# Nanobody design against a Brucella DUF2513 protein

The target was a DUF2513 domain-containing protein from Brucella, or possibly a single domain of it. The site of interest comprised two mostly helical stretches and their adjoining loop residues.

Target sequence: MKLEIDLMRDLLLHIEESASDPISSLTDIVIPSWSKEQIDYHVLQAQEAGFLQAHIDTMPMPEDPMRIEVHYEVMRLTFAGHEFLSAIRQPKHWKVIKSGAKGLGLASLSAIGSFAQAYAKSQIEKHFGVQI

Starting nanobody (VHH), 116 residues: EVQLVESGGGLVQAGGSLRLFCAASGFTVSGYLMAWLRQAPGKRREWVALIFQSGSTSYADSVKDRFTISRDNAKNTVSLQMNSLKPEDTAIYFCARLVDLEVDLWGQGTQVTVSS

Here is the predicted structure of the unmutated complex.
């Protein structure tokens, strides 16, 4: 299953909008452009990168024990999740981060997250940096 | 109502130290990118230090290794420890909250004056 960075952005935005109550959680997330299997994989990747607070269980599928079924309860974004989302929310920043990550061959969400932080720093420095 | 209130400014001799505090109300500092900026007389406002939601920090070259930004989530404050102060550090210091890499909330500022 390939990491789709557009799905990751859609997923994090969805969780932010939906996770307003500290005692409720999200299960069975649906995002129209993406399959259940793709969404489940990205929930796993986001938790492994430290962007989500979630309970996740995996088990063999009943029809095919060689395949893995994913069950999750997503409570909220972590601090790192909010930081990543704040850098990528605006389309103008997302275009640059996506293009840069592809150009650098970044294949992990953790590496893309570090790149996004460096980009955020450069944008803030540009806005408030050397000006007369 | 959301606001930022800076404190800890004052007059200090060159080589001295000060610690600035930024108290936030109406929101949690750990959920946002927070910054210290400063404005010297007759100059544009410049960034000084950043603290990301993750706790990662960044500094302007002019203050690197002399200033330290930190966050106290229990007290909902951001602070700036300023060591080895120089006359060129004289400025009004502002705490700021950033949303989507843009400042959306400013404090009123606190004056720091470094005498030689």
């Amino acid at each position: 299953m390939k990491l789709e960075i557009d799905l990751m952005r859609d997923l994090l935005l969805h969780i932010e909008e939906s996770a307003s109550d500290p005692i409720s959680s999200l299960t069975d997330i649906v995002i129209p452009s993406w399959s259940k299997e793709q969404i489940d994989y990205h929930v796993l990747q986001a938790q492994e990168a430290g962007f989500l607070q979630a309970h996740i269980d995996t088990m063999p599928m009943p029809e095919d024990p060689m395949r893995i079924e994913v069950h999750y309860e997503v409570m909220r974004l972590t601090f790192a999740g909010h930081e990543f989302l704040s850098a990528i929310r605006q389309p103008k920043h997302w275009k640059v981060i996506k293009s840069g990550a592809k150009g650098l061959g970044l294949a992990s969400l953790s590496a893309i997250g570090s790149f996004a932080q460096a980009y955020a720093k450069s944008q803030i420095e540009k806005h408030f940096g050397v000006q007369i | 109502e959301v606001q930022l209130v800076e404190s800890g400014g004052g007059l200090v001799q060159a080589g001295g130290s000060l610690r600035l505090f930024c108290a936030a109300s109406g929101f949690t500092v750990s959920g946002y990118l927070m910054a210290w900026l400063r404005q010297a007389p007759g100059k544009r406002r410049e960034w000084v230090a950043l603290i990301f939601q993750s706790g990662s920090t960044s500094y302007a070259d002019s203050v690197k290794d002399r200033f330290t930004i930190s966050r106290d989530n229990a007290k909902n404050t951001v602070s700036l420890q300023m060591n080895s102060l120089k006359p060129e550090d004289t400025a009004i210091y502002f705490c700021a909250r950033l949303v989507d890499l843009e400042v959306d909330l400013w404090g009123q500022g606190t004056q720091v004056t470094v005498s030689s």

Every structure here, and every gain, loss or lack of change in binding, was estimated by computation rather than measured. Residues are numbered sequentially along each chain, not by an antibody scheme. In each round, a script made one or more swaps in the template, the best design up to that point.

Round 1. With F52→I in CDR2, predicted binding was weaker. Neither the starting nanobody nor the variant could be placed reliably on the target, so no contact explained the preference for the aromatic ring. The starting design remained the template.

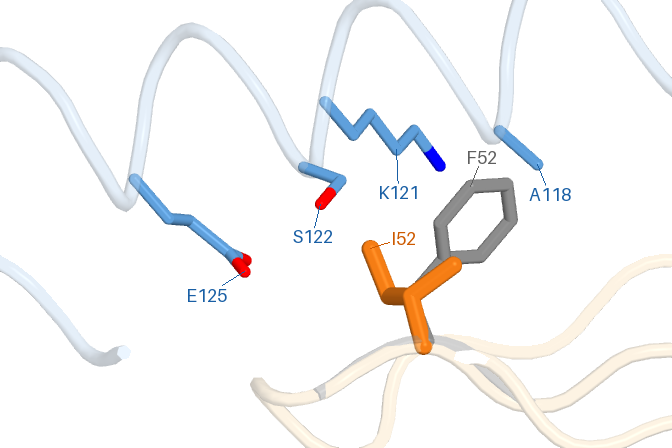
F52→I near target A118, K121, S122 and E125, with the old binder overlaid on the new pose (old side chain gray, new orange, target residues blue). In every panel, a dashed line is a polar contact in that particular model; only those that persist from model to model count as bonds in the text.

Round 2. S30→P in CDR1 raised predicted affinity greatly and was carried forward. The nanobody now took a well-defined position, with P30 resting against target F79. Proline restricts the backbone and offers a nonpolar ring to an aromatic neighbor, and either property may have helped.

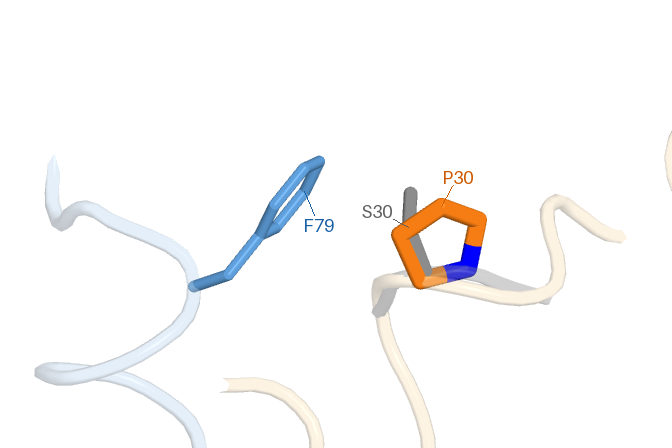
S30→P beside target F79.

Round 3. After S54→N in CDR2, predicted affinity fell sharply. Binder S54 had touched target A80 and made hydrogen bonds to target E83, one involving backbone. The variant had no dependable placement, suggesting that a larger amide could not stand in for the small hydroxyl.

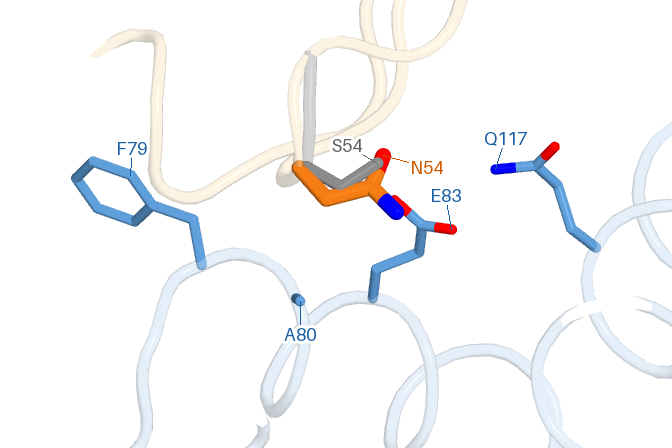
S54→N, overlaid on the earlier pose, with target F79, A80, E83 and Q117.

Round 4. V99→E in CDR3 gave stronger predicted binding and joined the template. Neither valine nor glutamate touched the target consistently, so direct contacts did not explain the gain.

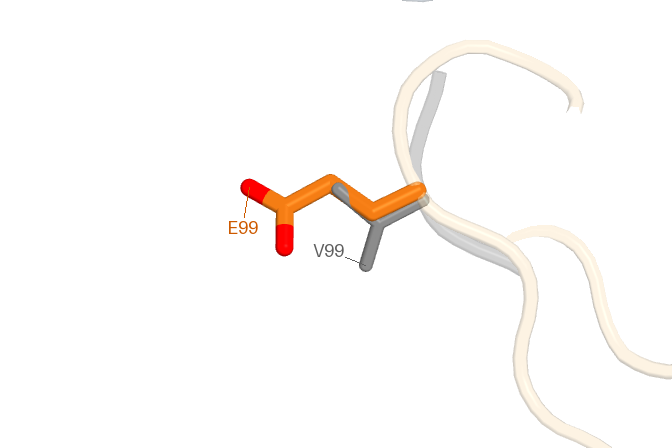
V99→E, with no target residue near enough to draw.

Round 5. P30→S restored the original CDR1 residue, and predicted affinity fell. Serine still lay against target F79, so proline's advantage probably came from loop rigidity or a better fit to that ring. Proline was retained.

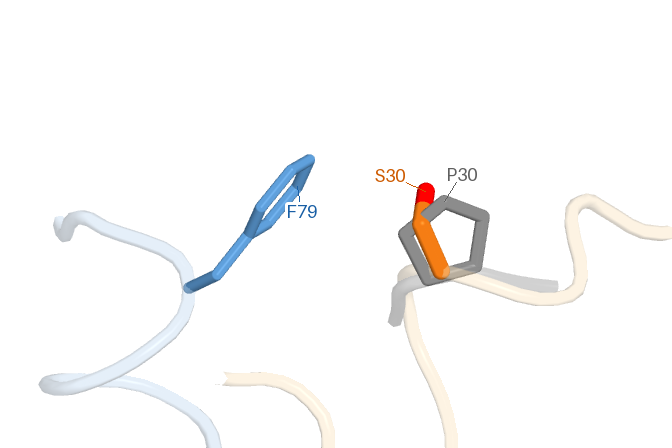
P30→S next to target F79.

Round 6. With L33→F in CDR1, predicted binding was much weaker. Leucine had contacted target I124, while phenylalanine also reached target E83 and A120, and binder F52 picked up target K121. However, framework W47 lost its contact with target K121 and its backbone hydrogen bond to target F128. The added bulk may have shifted the nanobody, and the swap was dropped.

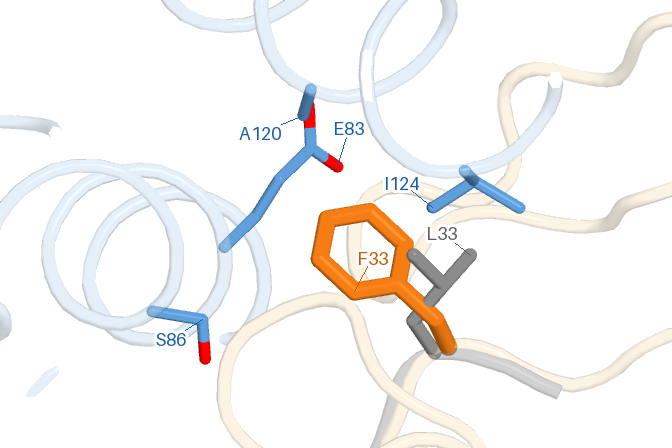
L33→F among target E83, S86, A120 and I124.

Round 7. F52→Y + S58→N, both in CDR2, lowered predicted affinity steeply and were discarded. Tyrosine kept the contacts with target E83 and Q117, while asparagine touched target K121 without serine's hydrogen bond. Binder S56 also lost its hydrogen bond to target Q117, although binder Q53 gained contact with target H82. The missing bonds may have mattered, but neither swap could be blamed separately.

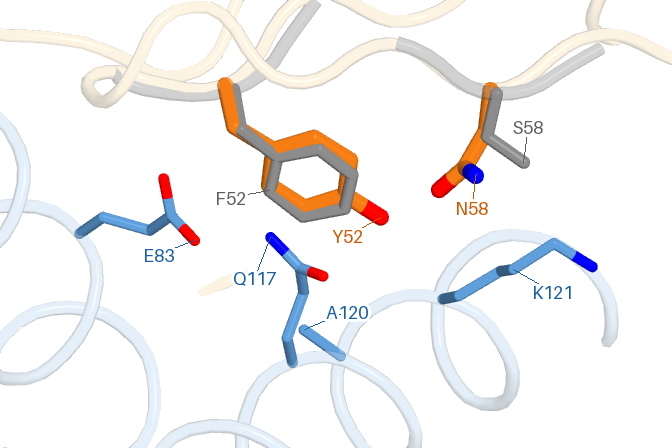
F52→Y + S58→N with target E83, Q117, A120 and K121.

Round 8. L101→I in CDR3 made predicted binding far weaker. Leucine had nestled among target A87, H93, Y119, A120 and Q123, bridging both stretches of the site. Isoleucine kept all but A87. The two side chains are equal in size and differ in where they branch, which suggested a pocket sensitive to shape. Leucine stayed.

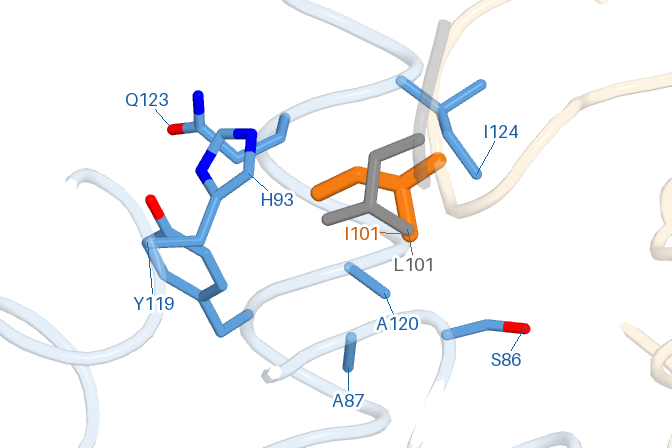
L101→I amid target S86, A87, H93, Y119, A120, Q123 and I124.

Round 9. With G31→T + S58→P, in CDR1 and CDR2, predicted affinity rose, and both swaps entered the template. Glycine had made no lasting contact, whereas threonine reached target F79 and H82. Proline stayed against target K121 without the hydrogen bond, so that bond appeared dispensable. Binder F52 added target A120 and K121, and binder Q53 added target H82. Broader packing was a plausible cause, though neither swap was tested alone.

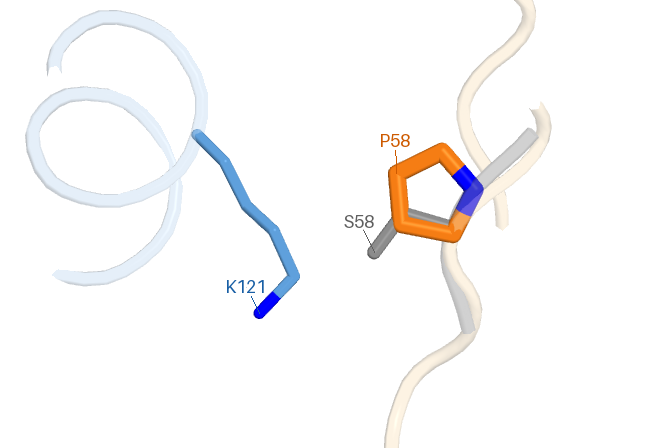
S58→P beside target K121.

Round 10. Following D100→E in CDR3, predicted affinity fell substantially. Both acids lay against target R89 and Q90, forming a salt bridge with the first and a hydrogen bond with the second. The contacts thus left the loss unexplained, although the longer chain may have fitted with more strain. Aspartate was kept.

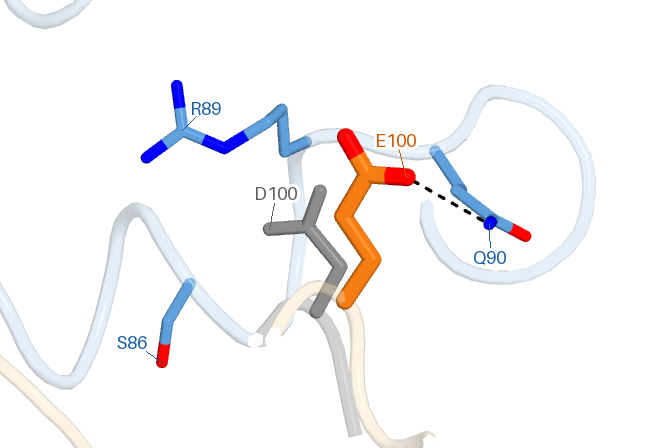
D100→E with target S86, R89 and Q90.

Round 11. F52→L + S54→N in CDR2 left predicted binding much weaker, and neither was adopted. Binder F52 had covered target E83, Q117, A120 and K121, while binder S54 had hydrogen-bonded to target E83 and Q117. The variant could not be positioned with confidence. S54→N had already been harmful alone, so this pair said little about leucine.

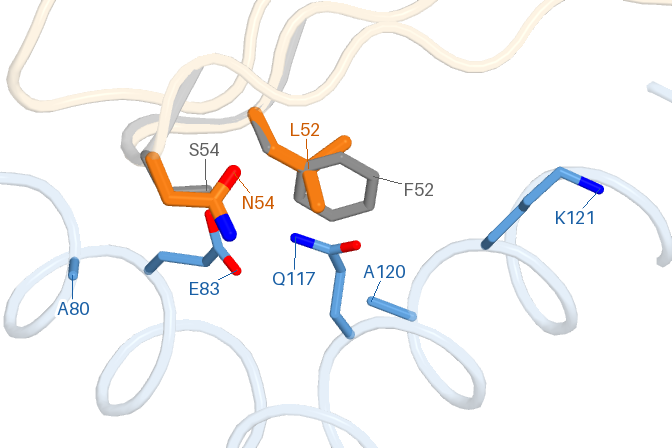
F52→L + S54→N, overlaid on the earlier pose, with target A80, E83, Q117, A120 and K121.

Round 12. F52→L by itself caused a large fall in predicted affinity and was set aside. Of the ring's partners, leucine retained only target E83. Binder L33 and L101 gained contact with target I124, and binder L98 with target F128, but framework W47 lost target I124 and its backbone bond to F128. The broad ring seemed important for seating the wider interface.

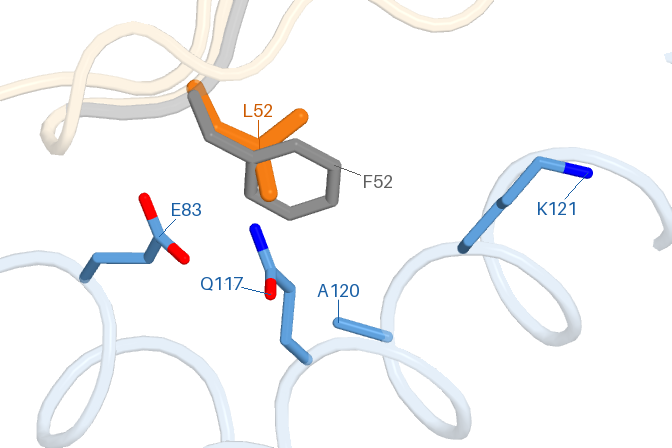
F52→L facing target E83, Q117, A120 and K121.

Round 13. After S56→N in CDR2, predicted affinity was essentially unchanged. Asparagine preserved the hydrogen bond to target Q117 and added packing against it, with no evident benefit. Either small polar residue seemed adequate, and the template kept serine.

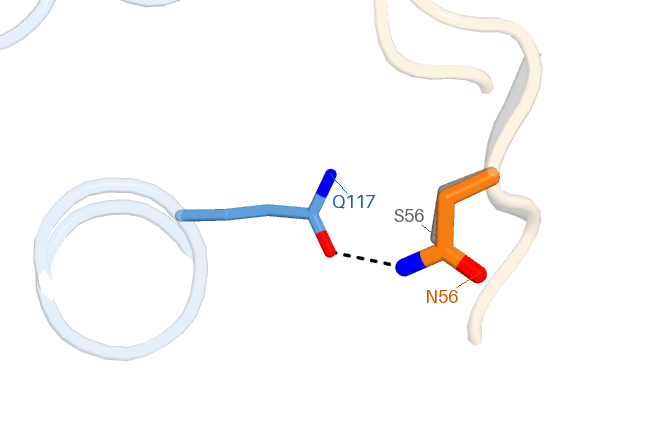
S56→N next to target Q117.

Round 14. L50→W in CDR2 gave weaker predicted binding. Leucine had touched target I124, while tryptophan extended to target K121 and E125 as well, and binder L33 gained target I124. Yet the hydrogen bonds from binder W47 to target F128 and from binder S56 to target Q117 disappeared. As in round 6, extra bulk may have displaced useful interactions. The template was unchanged.

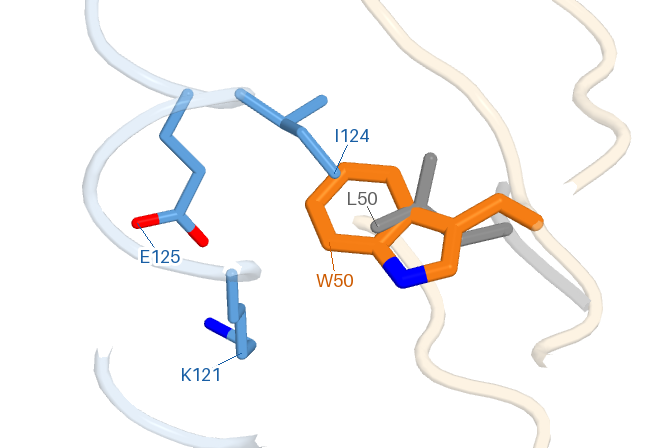
L50→W with target K121, I124 and E125.

Round 15. With F52→D in CDR2, predicted affinity fell heavily, and no reliable binding position remained. Aspartate removed the aromatic surface and would have put a negative charge near target E83, both plausible penalties. Phenylalanine stayed.

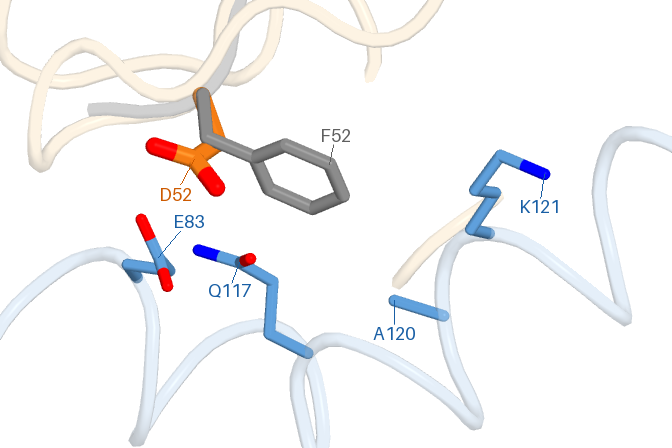
F52→D, overlaid on the earlier pose, with target E83, Q117, A120 and K121.

Round 16. Q53→K in CDR2 made predicted binding far weaker and was not kept. Glutamine had lain against target F79, H82 and E83 and hydrogen-bonded to target S86, whereas the variant's placement was uncertain. Despite the nearby acid, a positive charge apparently could not replace the neutral amide, which both donates and accepts hydrogen bonds.

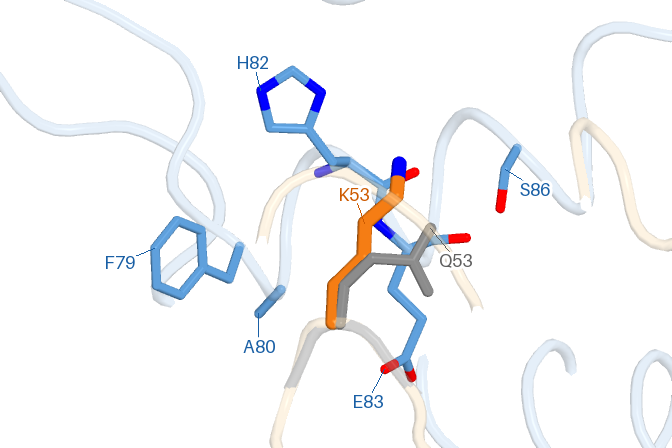
Q53→K, overlaid on the earlier pose, with target F79, A80, H82, E83 and S86.

The best design was the template from round 9, carrying S30→P + G31→T + S58→P + V99→E. Its predicted binding was far stronger than that of the starting nanobody, and its interface was modelled with confidence.

Final sequence: EVQLVESGGGLVQAGGSLRLFCAASGFTVPTYLMAWLRQAPGKRREWVALIFQSGSTPYADSVKDRFTISRDNAKNTVSLQMNSLKPEDTAIYFCARLEDLEVDLWGQGTQVTVSS

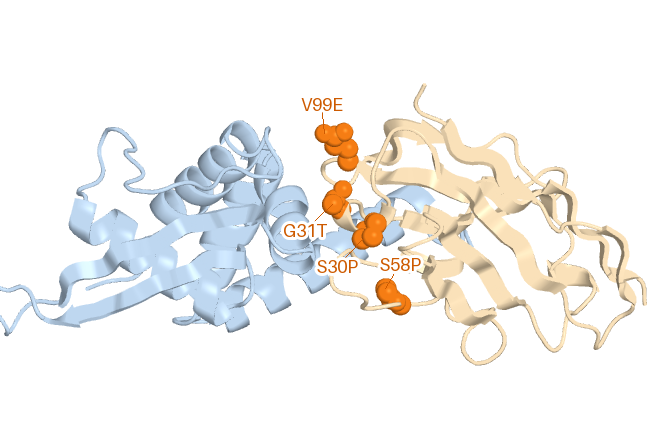
The final complex, with the target pale blue, the binder pale orange and the side chains that differ from the start as orange spheres.

Against this target, the predictions favored a close fit of side-chain shape. In CDR1, that meant proline at 30 against target F79, with T31 alongside, which helped as a pair with P58 in CDR2. CDR2 also called for phenylalanine at 52, a neutral glutamine at 53 and a small serine at 54, all around target E83, while position 56 accepted serine or asparagine for bonding to target Q117. In CDR3, the preferences were a short acid at 100 for target R89 and Q90, leucine at 101 between the helical stretches, and glutamate at 99 for reasons that remained unclear.

Other binder contacts were present but never varied: E102 formed a salt bridge with target K92, L98 touched target I124, and L37, W47, V103 and W106 made a nonpolar surface for target F128. The predictions disfavored bulky aromatics at binder positions 33 and 50, swaps accompanied by loss of the W47 backbone bond, a lysine at 53, and even conservative replacements at 52, 54, 100 and 101.